An exposed β-strand edge poses a particular chemical problem. Its backbone offers hydrogen bonds to a partner strand, but water offers them too, so a binder must also suit the side chains nearby. On this target, a peptidase A2 domain-containing protein, those are a mixture of aromatic rings, aliphatic groups and charges.

The target sequence: MKSYIFHYRKEKTREGEIVYRPVAYIHLKAKDGNWYLFDPYIDSGADLSLFTRSDCSLLGHELKKGREKLIGGVSGGLIRTYIHQVLLKIGETELTTEIAFAEIEEVPRLLGRKSIFNHFQINFDEKELKIHFTPTENITL

The starting design, a 73-residue minibinder: MVLVTRYLPMEVDKGLSDEEIIELAKERLREMGYEAELLTIEEEGDKKILHFLVEDNDDGKRKLVVAEIKYEN

Predicted structure:
Amino acid sequence: MKSYIFHYRKEKTREGEIVYRPVAYIHLKAKDGNWYLFDPYIDSGADLSLFTRSDCSLLGHELKKGREKLIGGVSGGLIRTYIHQVLLKIGETELTTEIAFAEIEEVPRLLGRKSIFNHFQINFDEKELKIHFTPTENITL
Amino acid sequence: MVLVTRYLPMEVDKGLSDEEIIELAKERLREMGYEAELLTIEEEGDKKILHFLVEDNDDGKRKLVVAEIKYEN
């Protein structure tokens, strides 16, 4: 059974503390036919993946041609996003997914649940600071 | 950007940790003129394959390198 292992990334908080956060190295396919590498946080609490305005432009999408969705921000305000269909690759697993691109630049990149988490068993090993993605053969449709 | 995949077979001693294997692979790539960042480790049965994004020190081009790990007996 094939699996893909990512490592928690060492990061520094605003207060100067060292923390380790779960990231995945993934590729998104642009309309120019190229795959571009991103390192979103793996966020089981996010329904949709979230990427920035400039990421949308890099991938060749016109932001406002996507389906508008307002999501809650950390400050309690709403963040306007536009949803586009994008090919995503984790390891060798290619998926068609929906990504919410924020109208603003200052958002975290998040790998969310929709169209992604049901294709993998995801094990967060906090002790070893590793995340295992194991593709499932039993895709529920 | 078009990424070109290259194959790097490596033989390592039994008992090395993943961290030790990663550092050995990075050092090997550095000797070949590449700066490497680990993207993922692919495991299937006894096979272990390290996937790196490398930057060629000579021309700055980025490549994917797949290092297949074989354990020495």
């Amino acid at each position: 059974m094939k699996s893909y292992i990512f490592h928690y990334r060492k990061e520094k908080t605003r207060e100067g503390e060292i923390v380790y956060r779960p990231v995945a190295y993934i590729h998104l396919k642009a309309k120019d036919g190229n795959w571009y590498l991103f390192d979103p946080y793996i966020d089981s609490g996010a329904d949709l993946s979230l990427f920035t305005r400039s990421d949308c432009s890099l991938l060749g999408h016109e932001l406002k041609k996507g389906r508008e969705k307002l999501i809650g921000g950390v400050s309690g305000g709403l963040i306007r996003t536009y949803i586009h269909q994008v090919l995503l690759k984790i390891g060798e697993t290619e998926l068609t997914t929906e990504i919410a691109f924020a109208e603003i630049e200052e958002v975290p990149r998040l790998l969310g649940r929709k169209s992604i988490f049901n294709h993998f068993q995801i094990n967060f090993d906090e002790k070893e600071l590793k995340i295992h993605f194991t593709p499932t053969e039993n895709i529920t449709l | 950007m078009v990424l070109v995949t290259r194959y790097l077979p490596m033989e390592v001693d039994k008992g090395l940790s993943d961290e030790e294997i990663i550092e050995l692979a990075k050092e090997r790539l550095r000797e070949m003129g590449y700066e490497a960042e680990l993207l993922t480790i692919e495991e299937e049965g006894d096979k272990k394959i390290l996937h790196f994004l490398v930057e060629d020190n000579d021309d700055g081009k980025r490549k994917l390198v797949v290092a297949e790990i074989k354990y020495e007996n």

All structures and outcomes here come from computation, with nothing measured in the lab.

At the start, the binder's third strand lies along the target's edge, pairing backbones with its Ser3 and Ile5, while the binder's first helix reaches target Lys130. Each round mutates the best design so far, the incumbent, and is judged against it.

## Round 1: Threonine at 42

What happens when glutamate 42, in the binder's third strand, changes to threonine? The variant ranks far worse, with no reliable bound structure. Glu42 forms a salt bridge with target Lys2 and rests against Tyr4. Threonine generally suits strands, but it is short and neutral, so it presumably cannot take over that job.

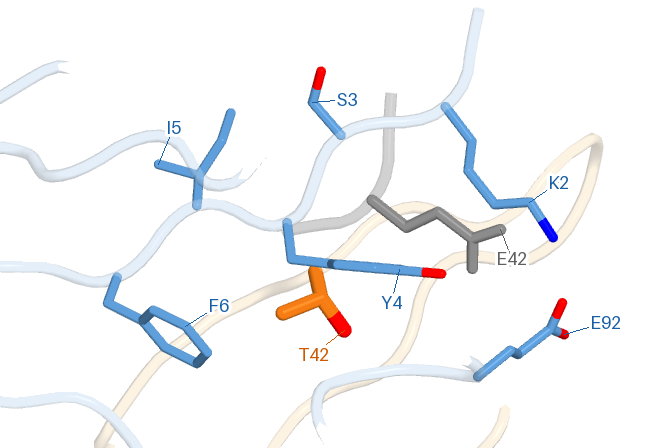
Glutamate 42 to threonine near target Lys2, Tyr4 and Glu92, with the old side chain gray, the new one orange and target residues blue. In every panel, a dashed line is a polar contact in that particular model; the description keeps to bonds found in a majority of the models.

## Round 2: Aspartate at 42

And glutamate 42 to aspartate? This is also a far poorer predicted binder, and its placement is uncertain. The charge is preserved, so charge alone seems insufficient. Glutamate's extra methylene may help it lie along target Tyr4 while engaging Lys2.

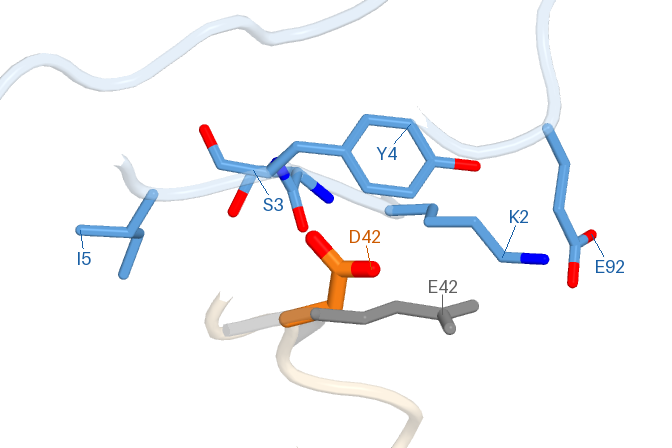
Glutamate 42 to aspartate, overlaid on the earlier pose, beside target Lys2, Tyr4 and Glu92.

## Round 3: Positions 38 and 44

How does the third strand take leucine 38 to phenylalanine with glutamate 44 to leucine? The pair scores far below the incumbent, and no convincing complex emerges. Leu38 only grazes target His7 and Tyr25, while Glu44 lies against Lys2. Removing an acid beside that lysine is a plausible cost, though the two mutations cannot be separated here.

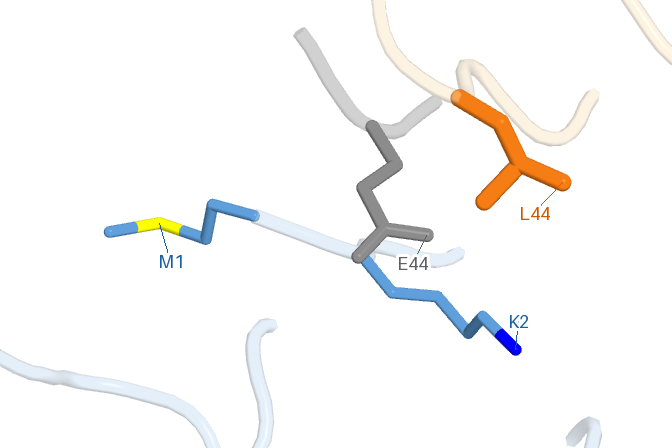
Glutamate 44 to leucine beside target Met1 and Lys2.

## Round 4: Helix and sheet

What about glutamate 19 to glutamine in the first helix, leucine 39 to alanine and isoleucine 41 to methionine in the third strand, and leucine 53 to tyrosine in the fourth? The design comes out far behind in the prediction, without a dependable binding mode. Binder residues 19 and 53 make only marginal contact, whereas Leu39 covers target Tyr25 and Leu37, and Ile41 pairs with Ile5 and touches His7. Alanine would cover much less surface, but any of these mutations could contribute.

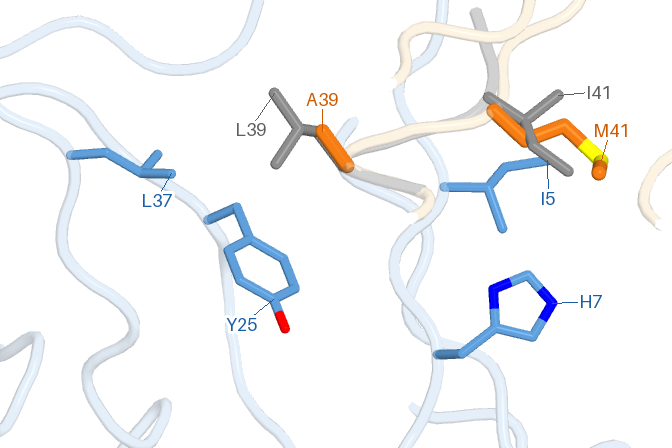
Leucine 39 to alanine and isoleucine 41 to methionine, overlaid on the earlier pose, near target Ile5, His7, Tyr25 and Leu37.

## Round 5: Along the pairing strand

Where do threonine 40 to serine, glutamate 43 to leucine and glutamate 44 to lysine leave the design? It ranks far worse and again has no trustworthy pose. In the incumbent, Thr40 touches target Phe6, and Glu43 pairs with Ser3 and leans on Ile5. A lysine at 44 would face target Lys2, so repulsion is one possible explanation.

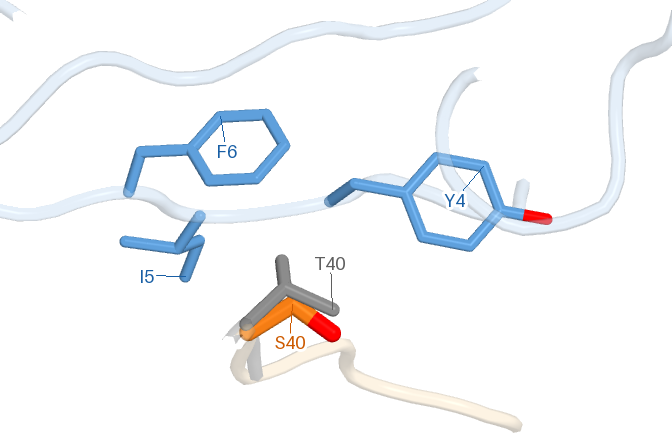
Threonine 40 to serine, overlaid on the earlier pose, beside target Tyr4, Ile5 and Phe6.

## Round 6: Methionine at 40

What does threonine 40 to methionine do? It gives a far better predicted binder, the new incumbent. Threonine's hydrogen bond to the backbone of target Ile5 is gone, but methionine extends the contact with Phe6 to Tyr4 and Gly91. Binder Glu44 also gains a salt bridge with Lys2. A long, flexible, nonpolar side chain apparently suits this aromatic patch more than a small polar one.

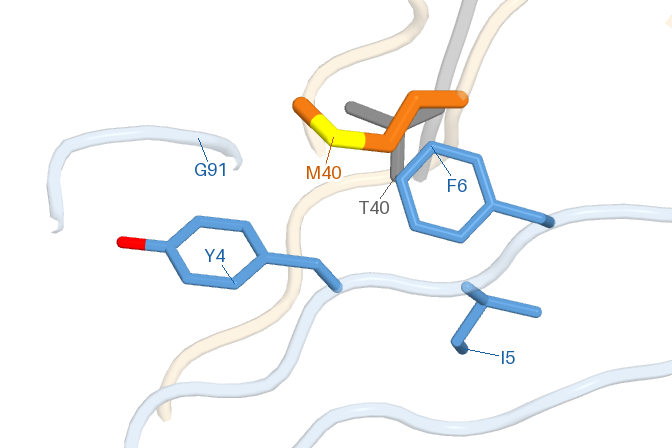
Threonine 40 to methionine among target Tyr4, Ile5, Phe6 and Gly91.

## Round 7: Positions 37, 38 and 44

How does the strand fare with glutamate 37 to leucine, leucine 38 to phenylalanine and glutamate 44 to aspartate? The design scores above the incumbent, and all three mutations stay. Binder Leu37 trades a hydrogen bond to target Tyr25 for nonpolar contact with it, Phe38 settles against His7, and Asp44 keeps the bridge to Lys2. Binder Val2 loses touch with target Asn34. The credit is shared, but Phe38, also present in round 3, is evidently acceptable in this company.

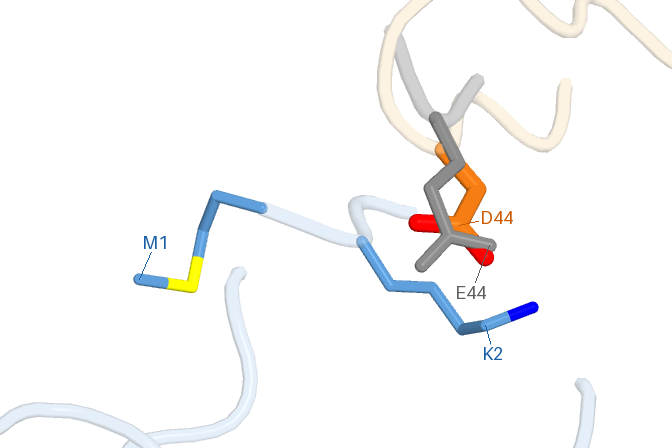
Glutamate 44 to aspartate beside target Met1 and Lys2.

## Round 8: Positions 18 and 38

What follows from aspartate 18 to tyrosine, in the first helix, with phenylalanine 38 to alanine? The variant ranks far worse, and the prediction cannot place it with confidence. The mutations remove the acid that bridges to target Lys130 and the ring that meets His7. Either loss could matter.

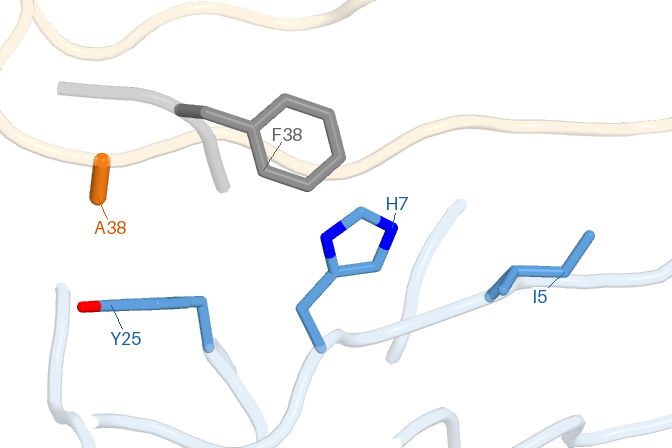
Phenylalanine 38 to alanine, overlaid on the earlier pose, near target Ile5, His7 and Tyr25.

## Round 9: Positions 19 and 39

How do glutamate 19 to alanine and leucine 39 to isoleucine compare? They come out behind in the prediction. Glu19 by now has a salt bridge with target Lys130, which alanine cannot make. Ile39 still meets target Tyr25 but no longer target Leu37, perhaps because isoleucine branches closer to the backbone.

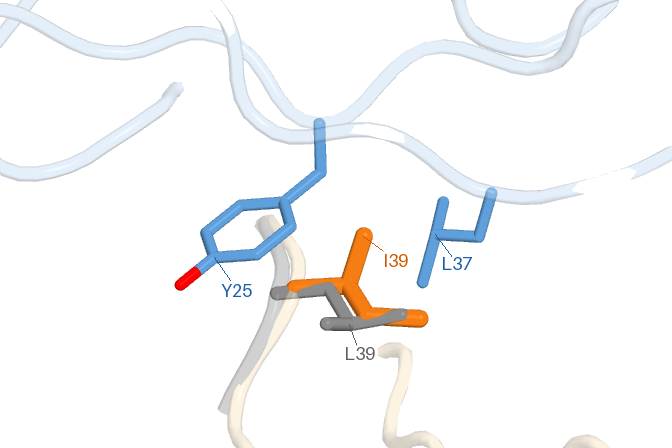
Leucine 39 to isoleucine beside target Tyr25 and Leu37.

## Round 10: Positions 1 and 43

What comes of methionine 1 to glycine, at the binder's N-terminus, with glutamate 43 to isoleucine? The result is a better predicted binder and takes over as incumbent. Gly1 only brushes target Tyr36, where methionine had rested. Ile43 keeps the backbone bond to Ser3, although both it and Ile41 lose side-chain contact with Ile5. Meanwhile binder Gly45 gains a backbone hydrogen bond with target Met1. Isoleucine's preference for strands may encourage this longer pairing, though neither mutation is tested alone.

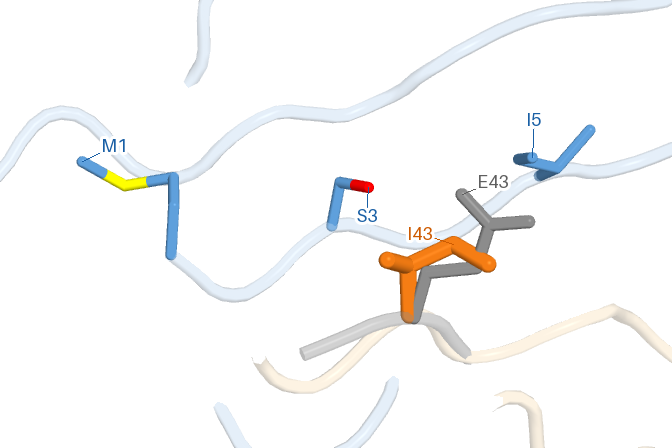
Glutamate 43 to isoleucine near target Met1, Ser3 and Ile5.

## Round 11: Positions 41 and 43

What if isoleucine 41 to tryptophan accompanies isoleucine 43 to glutamate? The variant scores below the incumbent. Both residues keep their backbone bonds and now touch target Ile5, so the contacts do not explain the drop. Tryptophan's bulk or glutamate's weaker strand preference might.

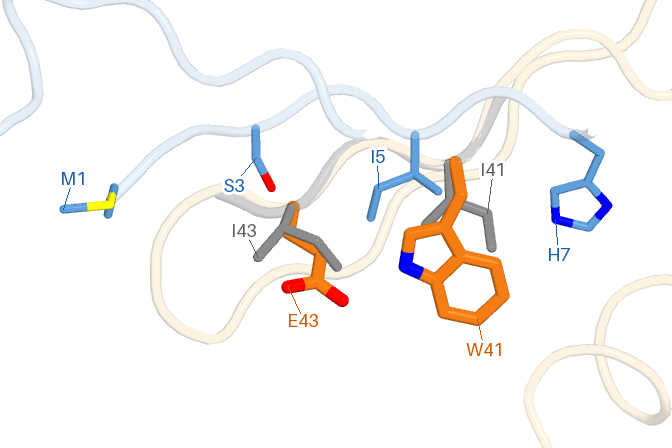
Isoleucine 41 to tryptophan and isoleucine 43 to glutamate along target Met1, Ser3, Ile5 and His7.

## Round 12: Serine at 42

How does glutamate 42 to serine do in this background? It ranks worse. Serine still touches target Tyr4 and removes a negative charge from near Glu92, but the salt bridge with Lys2 disappears, as does binder Gly45's bond to target Met1. The attraction to the lysine seems to outweigh any repulsion from the neighboring acid.

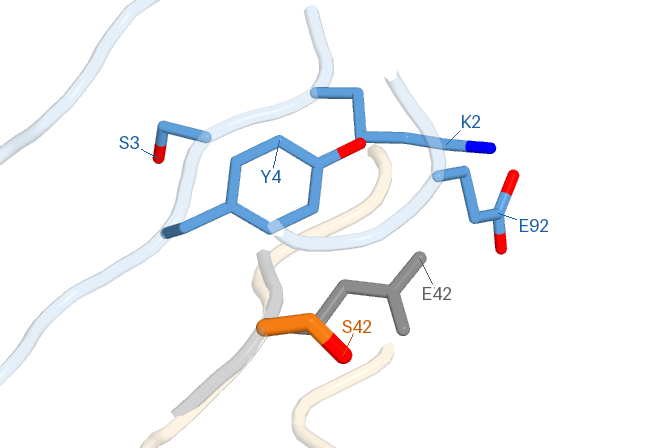
Glutamate 42 to serine near target Lys2, Tyr4 and Glu92.

## Round 13: Positions 37 and 42

And leucine 37 to phenylalanine with glutamate 42 to aspartate? This is a poorer predicted binder. Phe37 still lies on target Tyr25, and Asp42 retains its contacts with Lys2 and Tyr4, though binder Asp18 loses its bridge to Lys130. The local contacts offer no clear cause, but the result agrees with round 2 in disfavoring aspartate at 42.

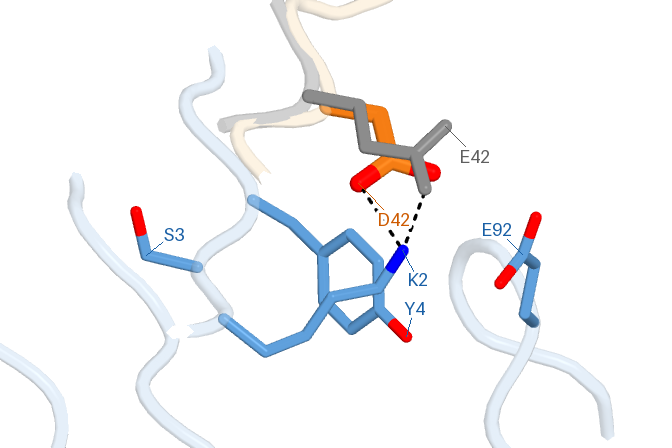
Glutamate 42 to aspartate near target Lys2, Tyr4 and Glu92.

## Round 14: Aspartate at 19

What is the effect of glutamate 19 to aspartate, in the first helix? It scores about level with the incumbent, which stays. The shorter acid only skims target Lys130 and His7, giving up the salt bridge. That bridge may be dispensable while binder Asp18 also serves the lysine.

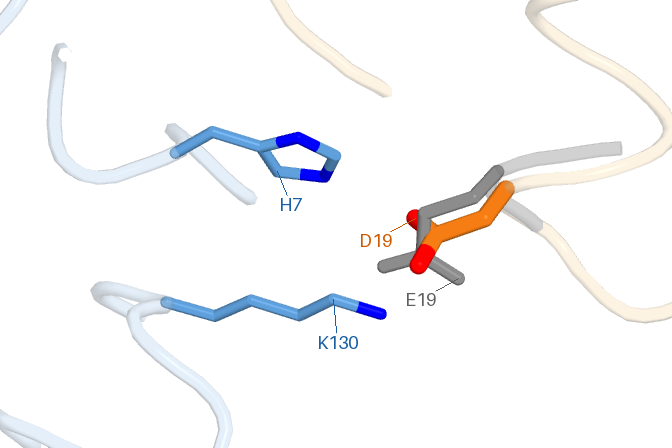
Glutamate 19 to aspartate near target His7 and Lys130.

## Round 15: Positions 19 and 41

What if glutamate 19 to aspartate comes with isoleucine 41 to leucine? The pair comes out ahead in the prediction and is carried forward. Leu41 keeps the backbone bond to target Ile5 and adds side-chain contact with it, as does binder Ile43. Asp19 now bridges to Lys130, while Asp18 lets go. Since aspartate alone made little difference, leucine probably drives the gain, perhaps through a closer fit around Ile5.

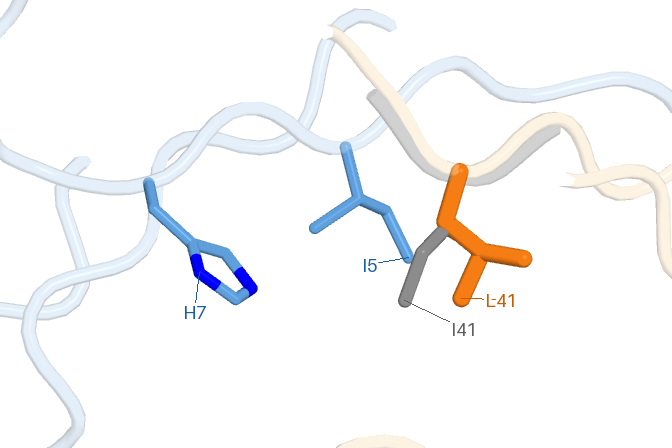
Isoleucine 41 to leucine beside target Ile5 and His7.

## Round 16: Loops and helix

How does the design respond to valine 2 to histidine, leucine 3 to tyrosine and aspartate 13 to proline in its loops, plus leucine 24 to alanine in the first helix? It ranks better and becomes the incumbent. Valine touched only target Asn34, whereas His2 also meets Tyr36 and hydrogen-bonds to the backbone of Trp35. The previously unengaged position 3 now lays its tyrosine on target Leu37, which gains a backbone bond with binder Gly1 but loses contact with binder Leu39.

Pro13 and Ala24, like their predecessors, make no consistent target contact. The N-terminus is therefore the likelier source of the gain, although indirect effects remain possible.

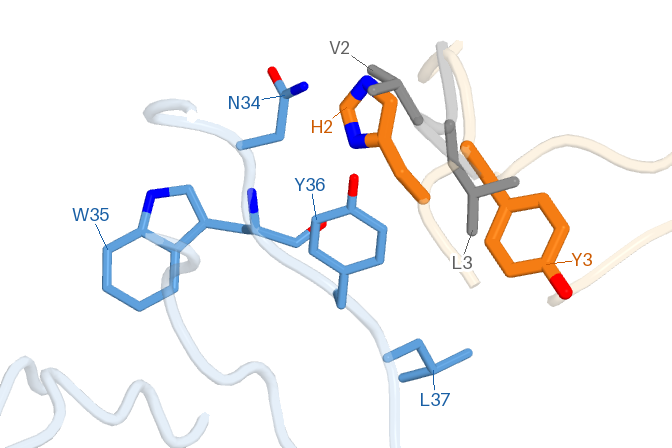
Valine 2 to histidine and leucine 3 to tyrosine along target Asn34, Trp35, Tyr36 and Leu37.

## Round 17: Positions 41 and 64

What about leucine 41 to tyrosine with leucine 64 to methionine, in the fifth strand? The variant scores below the incumbent. Tyr41 keeps the backbone bond to target Ile5 but loses the side-chain contact, while either residue at 64 just grazes target His27 and Leu37. Together with round 11, this suggests that large rings suit position 41 poorly, though neither was tried alone.

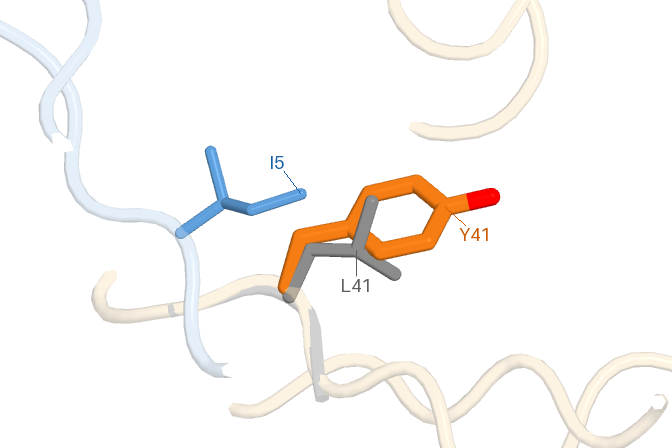
Leucine 41 to tyrosine beside target Ile5.

## What this target wants

The best design overall comes from round 16. It is a far better predicted binder than the start, with a confidently modelled interface.

Its sequence: GHYVTRYLPMEVPKGLSDDEIIEAAKERLREMGYEALFLMLEIDGDKKILHFLVEDNDDGKRKLVVAEIKYEN

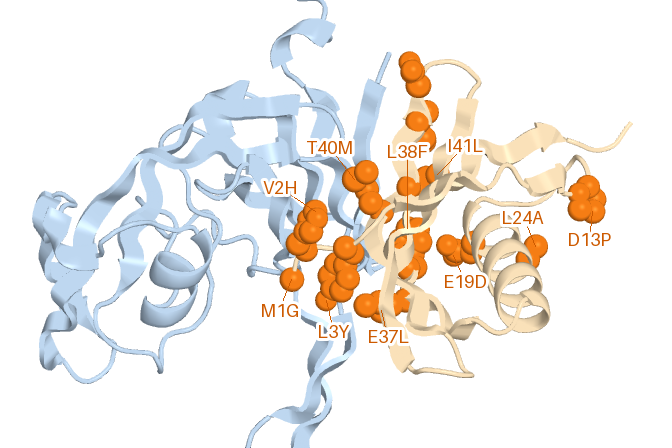
The final complex, with the target pale blue, the binder pale orange and side chains that differ from the start as orange spheres.

The predictions favor a strand whose backbone pairs with target Ile5, Ser3 and Met1 through binder positions 41, 43 and 45. Most of its side chains are nonpolar: leucines at 37 and 39 against target Tyr25, phenylalanine at 38 against His7, and leucine at 41 and isoleucine at 43 around Ile5. The clearest single gain is methionine at 40, spanning target Tyr4, Phe6 and Gly91.

The target's lysines appear to want acids: glutamate specifically at 42 and an acid at 44 for Lys2, and an acid at 18 or 19 for Lys130. At the binder's N-terminus, glycine, histidine and tyrosine add a further foothold on target Asn34 through Leu37.

The predictions argue most directly against shortening or neutralizing Glu42. More tentatively, since these mutations came in groups, they disfavor small polar residues at 40, alanine at 38 or 39, large aromatics at 41, and losing the negative charge at 44.